Engineer: The target is a bacterial HPr domain-containing protein: MIRQQIIIQNKLGLHTRAAAKLVDVAKRYESNIELIYRDRIVNAKSIMGVITLGAQKDSVVDVAIDGSDENVAFEALQKLVNEKFGED

The starting nanobody, numbered sequentially along its chain, is: ELQLVESGGGLVQAGGSLTVSCAASGFTVSTSIMGWSRQAPGKERELVAAINPDGIIFYADTVKGRFTISRDNAKNTLYLQMNSLKPEDTAMYYCAKSNDSPRSSGDYWGQGTQVTVSG

This is the structural model for those sequences.
């Protein structure tokens, strides 16, 4: 079980393209993956949940991951965030 | 049992308006993350609009200003009001519910309702 923080670094935040990339990465893993922001818990594998989360540049988002592949799942999500979802 | 039943699709002239509805059962619309997606022949499915329990709304850029998502909590029903319709809005429109369970990987979808915008 992992509970860690990620800080959204891309200029536009979890908008359409970035949200889609996050969901695509999350869906690759068997683990349960949740994003927690401003008292809302959303399934990271749901585009509607991620895109309505409202996370912007510099938002601190908690990631909760539970499953057999939780470590590699977190590493993949952290890498995506560090790369600013391939955008500015 | 969770069910999403879309209705209200049809043929409409360009510039016209149409409202599609989604009757939900087995869960509560007002406490769910809900949305509308569409798929035209030969195209990928596109998220058109979404609304969460806090009332935060997303619209795709292609429909912003023309489409309005709303819900009637008493009827447990989700709506998409579509104005200023264009031929490129022609698609099968699907109601969707985000999966609340962290153990599940997919959203729930209805069977869809066809919207055809003619010329």
């Amino acid at each position: 079980m992992i509970r860690q923080q990620i800080i959204i670094q891309n200029k536009l935040g979890l908008h359409t393209r970035a949200a889609a990339k996050l969901v695509d990465v999350a869906k690759r893993y068997e683990s349960n993956i949740e994003l927690i922001y401003r008292d809302r818990i959303v399934n990271a594998k749901s585009i509607m949940g991620v895109i309505t989360l409202g996370a912007q540049k510099d938002s601190v988002v908690d990631v909760a991951i539970d499953g057999s592949d939780e470590n590699v799942a977190f590493e993949a999500l952290q890498k995506l965030v560090n790369e600013k979802f391939g955008e500015d | 049992e969770l069910q999403l039943v879309e209705s209200g699709g049809g043929l409409v002239q360009a510039g016209g308006s149409l409202t599609v509805s989604c009757a939900a059962s087995g869960f509560t619309v007002s406490t769910s993350i809900m949305g509308w997606s569409r798929q035209a022949p030969g195209k990928e499915r596109e998220l058109v609009a979404a609304i969460n329990p806090d009332g935060i709304i997303f619209y795709a850029d292609t429909v912003k200003g023309r489409f309005t998502i709303s819900r009637d909590n008493a009827k447990n029903t989700l709506y998409l009001q579509m104005n200023s319709l264009k031929p490129e809005d022609t698609a099968m429109y699907y109601c969707a519910k985000s999966n609340d369970s962290p153990r599940s990987s997919g959203d729930y979808w209805g069977q869809g309702t066809q919207v055809t915008v003619s010329g």

Analyst: All structures and effects on binding here are computed predictions, presumably reasonable guesses, but not measurements.

Engineer: What does I56S in the binder's CDR2 do?

Analyst: It ranks worse, so the starting design remains the current lead. Isoleucine rests against target T52, whereas serine only grazes target R40. Binder N52 also loses its hydrogen bond to the target's T52 backbone, suggesting that the larger, nonpolar side chain helps seat this loop.

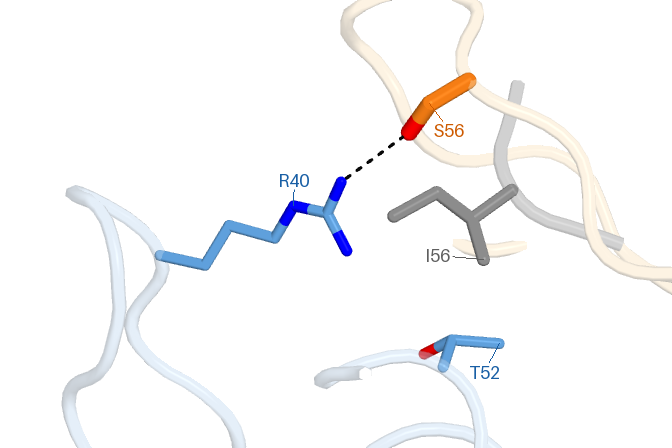
I56S beside target R40 and T52, with the old side chain gray, the new one orange and target residues blue. Each close-up shows one of several predicted models, with close polar atoms joined by dashes; the description keeps to bonds found in a majority of the models.

Engineer: How about S98D with S105D, both in CDR3?

Analyst: The pair is predicted to be neutral and is not kept. Binder D98 preserves serine's hydrogen bond to target S46 but gives up contact with target M48. Position 105 trades packing against target K45 for a faint touch on target K27.

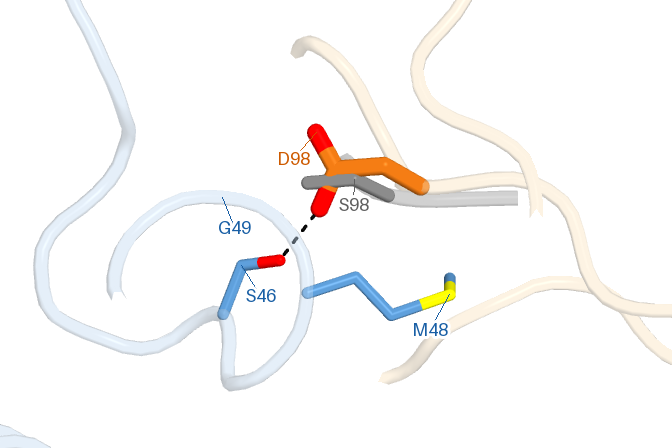
S98D with target S46, M48 and G49.

Engineer: And P53D in CDR2 with D107S in CDR3?

Analyst: Computed binding goes down. Binder D53 forms a salt bridge with target R40, where proline simply packed. However, S107 loses aspartate's hydrogen bond to target S46 and most of its contact with target M48. That loss may outweigh the new charge pair, though the mutations are not separated.

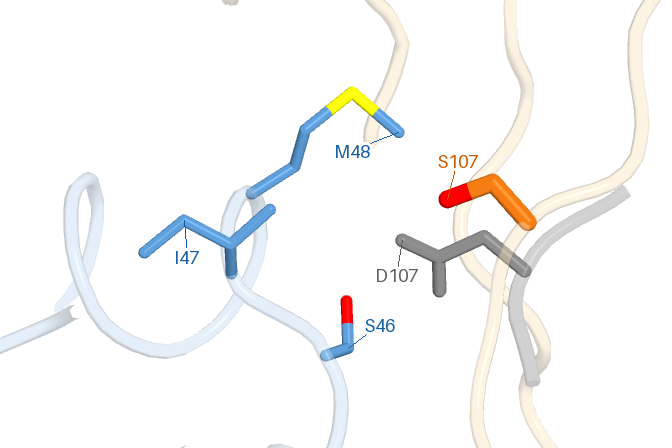
D107S with target S46, I47 and M48.

Engineer: What happens with A96I at the base of CDR3?

Analyst: The ranking hardly moves, and alanine stays. Both side chains lie against target M48. The extra bulk brings no new partner, and hydrogen bonds from binder S104 to target N43 and from binder D107 to target S46 disappear.

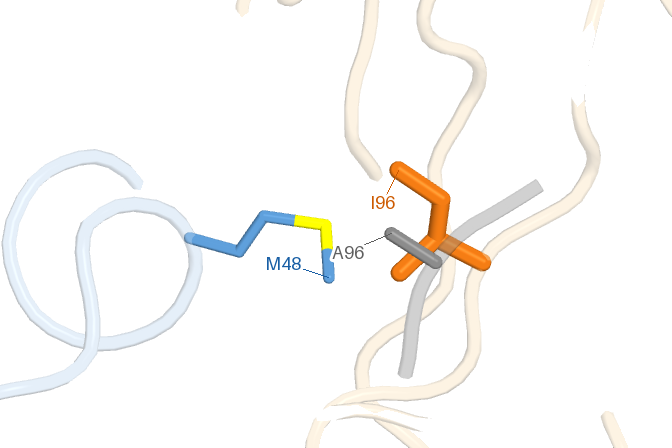
A96I beside target M48.

Engineer: What about I33S in CDR1 together with S105D?

Analyst: This variant ranks better and becomes the current lead. The smaller S33 still meets target M48 but no longer target G49, while D105 only brushes the target's K27 and K45, where a negative charge may be welcome. Around target M48, binder A50 and S98 lose contact and framework W109 gains it. Binder D107 adds a hydrogen bond to the target's I47 backbone. The methionine may be better seated, but neither mutation can take sole credit.

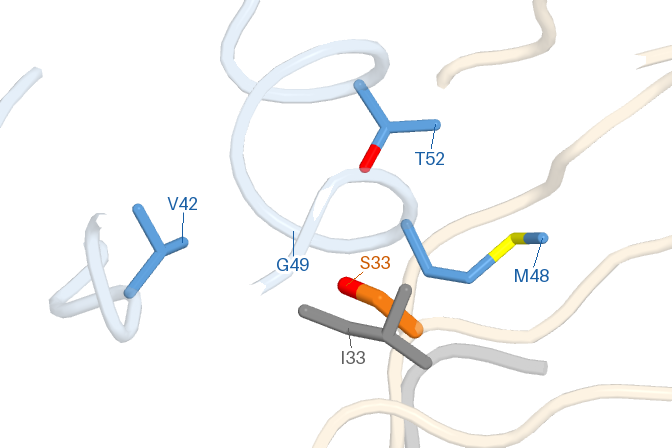
I33S with target V42, M48, G49 and T52.

Engineer: On that background, what does I51L in CDR2 do?

Analyst: Predicted binding is essentially unchanged, so it is not carried forward. Either side chain only skims target T52, which probably leaves little for a change in branching to affect.

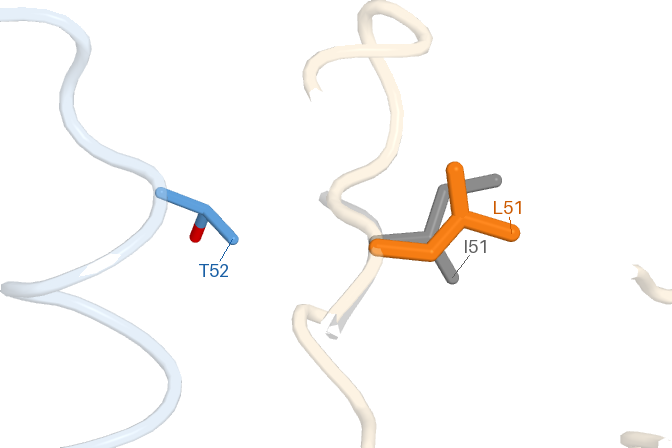
I51L near target T52.

Engineer: And S104G in CDR3?

Analyst: It is predicted to be neutral, and the current lead keeps serine. A marginal contact with target K45 gives way to a hydrogen bond from the glycine backbone to target N43, with no evident net benefit.

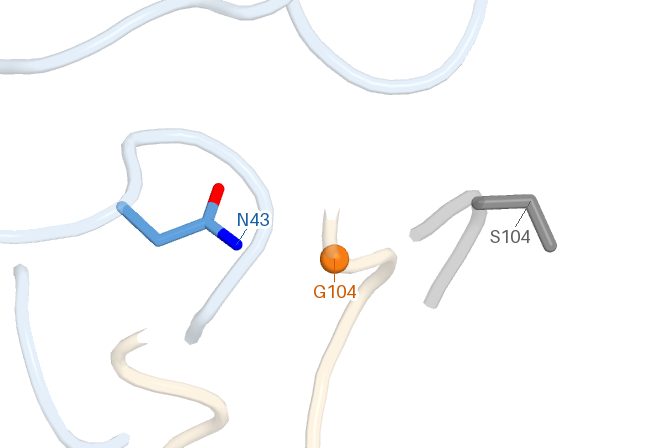
S104G near target N43, with the old binder laid onto the new pose.

Engineer: How does P53A fare with R103Y in CDR3?

Analyst: It ranks far worse. Alanine loses proline's contact with target R40, and nearby binder I56 leaves target T52. CDR3 actually gains contacts: Y103 meets target N32 where arginine had no stable partner, and binder D105 and G106 bond with target K45. Losing the rigid proline may unsettle CDR2, but the tyrosine could also be responsible.

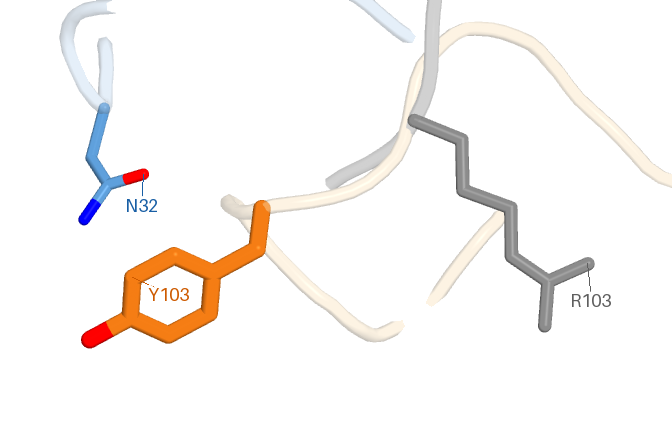
R103Y near target N32, with the old binder superimposed on the new pose.

Engineer: What about N99T and S101T, both in CDR3?

Analyst: Computed binding goes up, and both join the current lead. The old residues each hydrogen bond through their backbones to target N43, whereas the threonines barely reach it, so the contacts do not explain the gain. Threonine's branching might favor a useful loop shape.

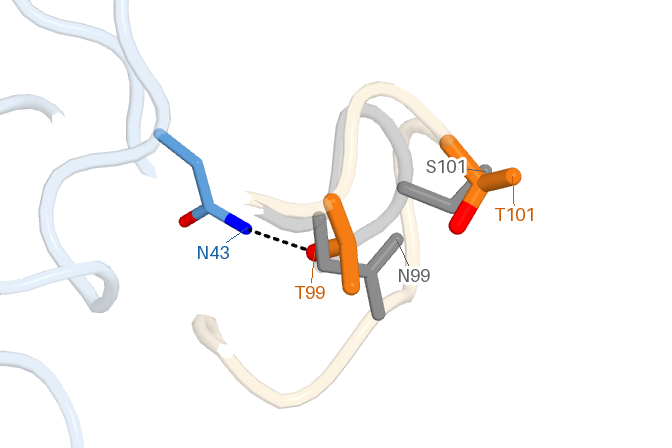
N99T and S101T beside target N43.

Engineer: What comes of R103N with G106N in the same loop?

Analyst: The pair is predicted to be strongly deleterious. Unlike the arginine, N103 hydrogen bonds with target E30, N32 and K45. But N106 loses glycine's light contacts with target N43, K45 and S46. Binder D107 also loses its bond to the target's I47 backbone, and binder W109 leaves target M48. The added polar contacts apparently cannot make up for a disturbed core.

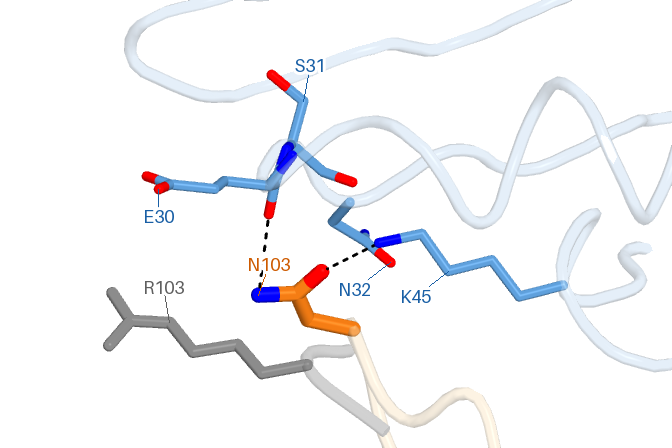
R103N with target E30, S31, N32 and K45.

Engineer: And G106S alone?

Analyst: Computed binding falls sharply. Serine also fails to hold glycine's place near target N43, K45 and S46, and binder I56 loses target T52, despite some gains elsewhere. Even a small side chain is costly here, so the loop probably needs glycine's compactness or its unusual backbone angles.

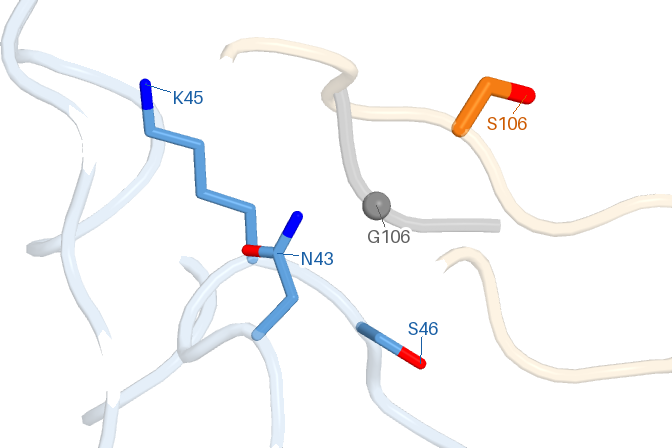
G106S with target N43, K45 and S46.

Engineer: What does T28S in CDR1 do?

Analyst: It ranks about the same and is left out. Neither residue makes lasting contact with the target, consistent with a position outside the interface.

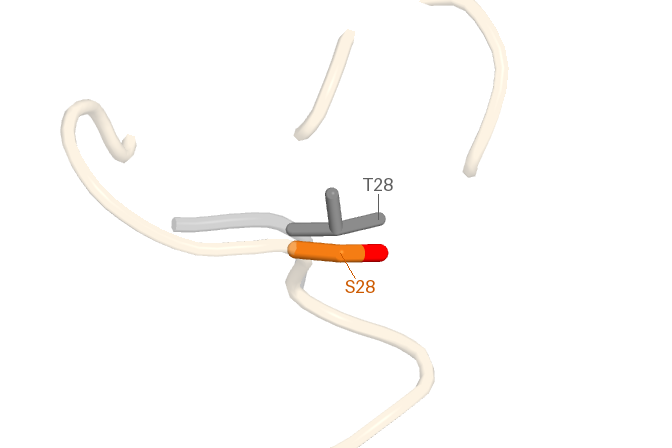
T28S, with no target residue close enough to be drawn.

Engineer: How about P53E with S98Y?

Analyst: This variant ranks far worse, and its placement on the target is too uncertain to read contacts from. In the current lead, P53 lies against target R40, and S98 sits lightly by target S46, M48 and G49. A tyrosine ring may not fit there, although losing proline could also matter.

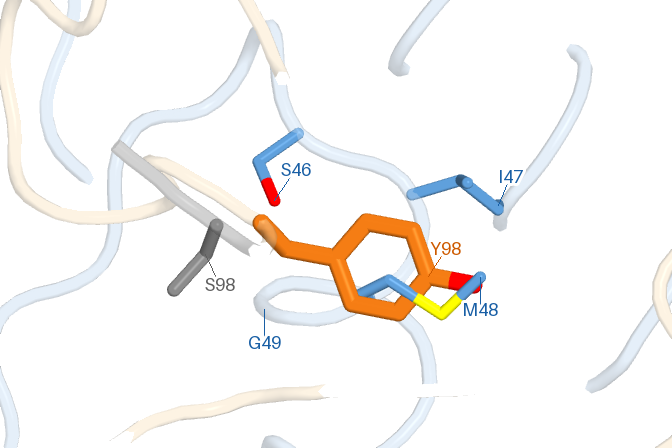
S98Y with target S46, I47, M48 and G49, the variant laid onto the earlier design's pose.

Engineer: What if the reversion S33I comes with G106W?

Analyst: Predicted binding drops steeply. Isoleucine regains target G49, and binder A50 and S98 return to target M48. Tryptophan finds no steady partner where glycine approached the target, and binder D107 loses its bond to the target's I47 backbone. This fits a need for glycine at 106, but the reversion may contribute.

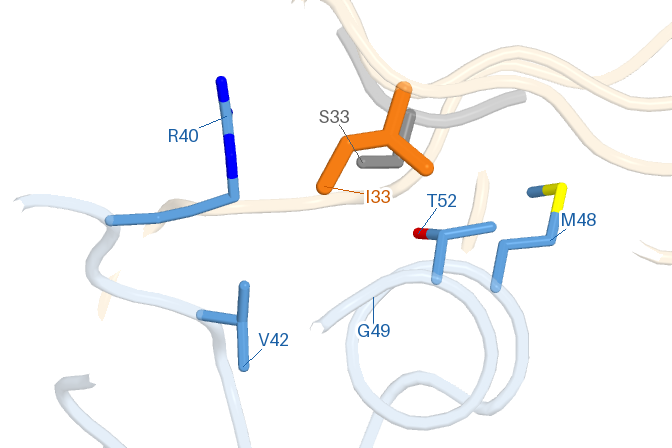
S33I with target R40, V42, M48, G49 and T52.

Engineer: And S33G by itself?

Analyst: It is predicted to be strongly deleterious. Serine sits against target M48, while glycine only grazes that residue and target T52. Binder W109 and I56 lose their respective contacts with them too. A small side chain at 33 seems to support the surrounding packing better than none.

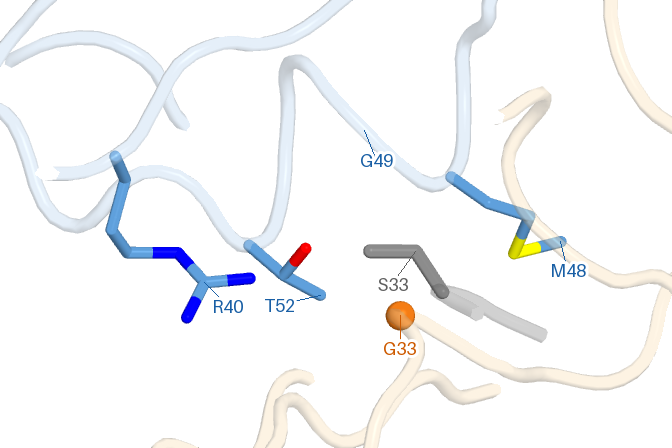
S33G with target R40, M48, G49 and T52.

Engineer: What does S104G do now that the binder carries T99 and T101?

Analyst: It ranks better and enters the current lead. Serine barely reached target K45, and glycine only brushes target K27 and K45. Elsewhere, though, binder S98 gains a hydrogen bond to target S46, and the backbones of binder T101 and P102 bond to target N43 and K45. Glycine may let the loop settle. Since it was neutral before the threonines arrived, its benefit appears to depend on them.

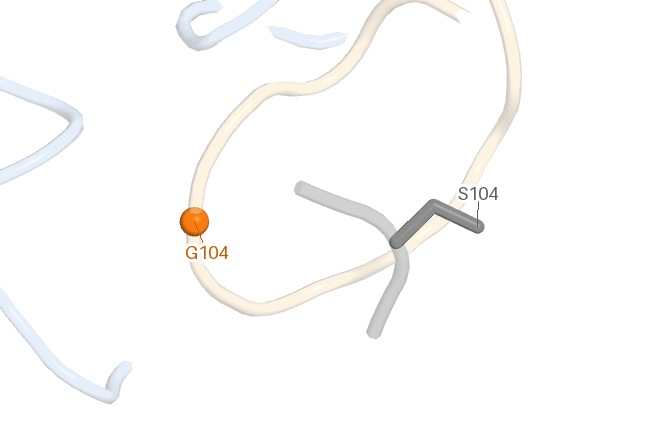
S104G, with the old binder laid onto the new pose and no target residue near enough to be drawn.

Engineer: How does G104Q compare?

Analyst: Computed binding goes down, so glycine stays. Glutamine adds a hydrogen bond to the target's K27 backbone, but the backbone bonds from binder T101 and P102 vanish, as does the packing of binder R103 against target E30. The local gain seems to cost the loop its wider fit.

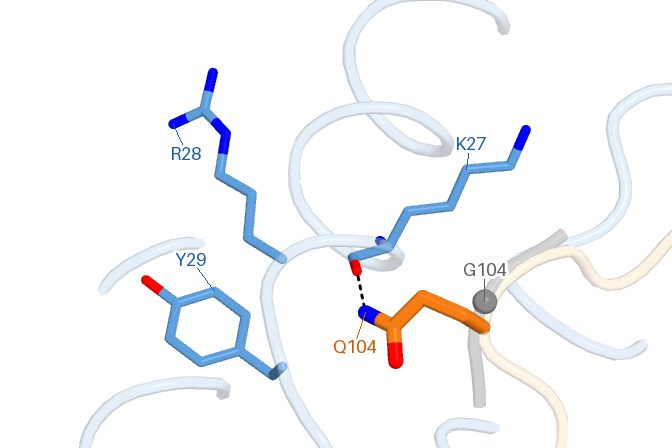
G104Q with target K27, R28 and Y29.

Engineer: And S33I with S98F?

Analyst: The pair ranks far worse, with no reliable bound arrangement predicted. It replaces the serine touching target M48 and the serine hydrogen bonded to target S46. Phenylalanine cannot make that side-chain bond, and crowding is plausible, since both variants with a ring at 98 lack a clear pose. Neither isolates the ring, however.

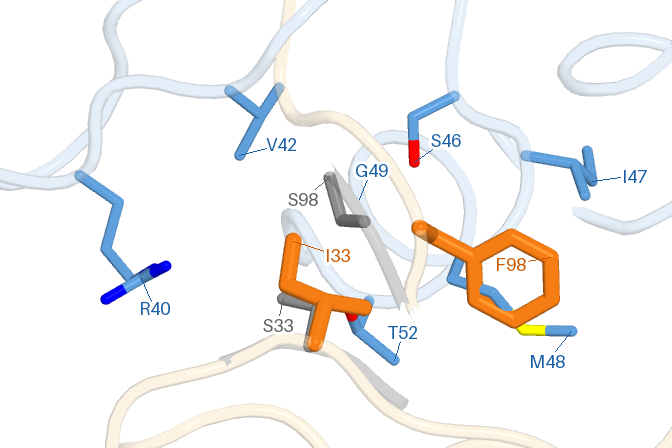
S33I and S98F with target residues including S46, M48, G49 and T52, the variant laid onto the earlier design's pose.

Engineer: Which design comes out best overall?

Analyst: The one carrying I33S, N99T, S101T, S104G and S105D. It ranks far better than the start, and its interface is predicted with confidence. Its sequence is: ELQLVESGGGLVQAGGSLTVSCAASGFTVSTSSMGWSRQAPGKERELVAAINPDGIIFYADTVKGRFTISRDNAKNTLYLQMNSLKPEDTAMYYCAKSTDTPRGDGDYWGQGTQVTVSG

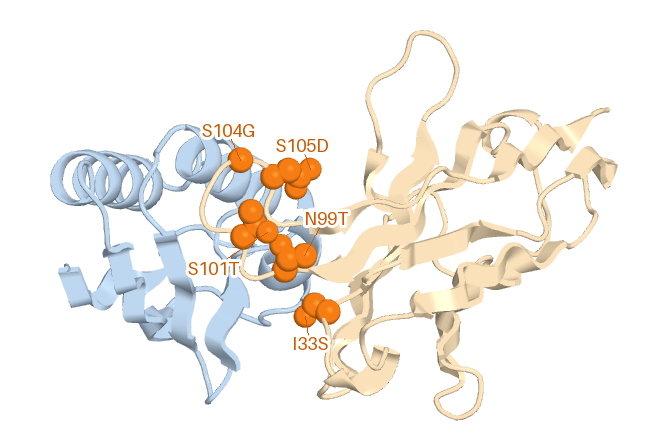
The whole final complex, with the target pale blue, the binder pale orange and side chains that differ from the start as orange spheres.

Engineer: What does this target want from a binder?

Analyst: The predictions favor enclosing target M48 with binder S33, L47, A96, D107 and W109, with serine rather than glycine at 33. In CDR2, they favor nonpolar I56 against target T52, whose backbone hydrogen bonds with binder N52. Alongside, binder F58 covers target H15, T16 and I51, and binder P53 and D54 meet target R40.

In CDR3, they favor short polar side chains and a backbone that lies close to the target. Binder S98 and D107 hydrogen bond to target S46, the backbones of T99 and T101 to target N43, and those of P102 and G106 to target K45. Binder R103 and D105 pair with the opposite charges of target E30 and K27. Glycine is preferred at 106 and, with the threonines present, at 104.

The predictions argue against a side chain at 106 or shrinking 56 to serine. Less certainly, because those mutations came in pairs, they disfavor aromatic rings at 98 and replacing binder P53 or D107. A new hydrogen bond or salt bridge is not expected to help if it comes at the expense of the surrounding fit.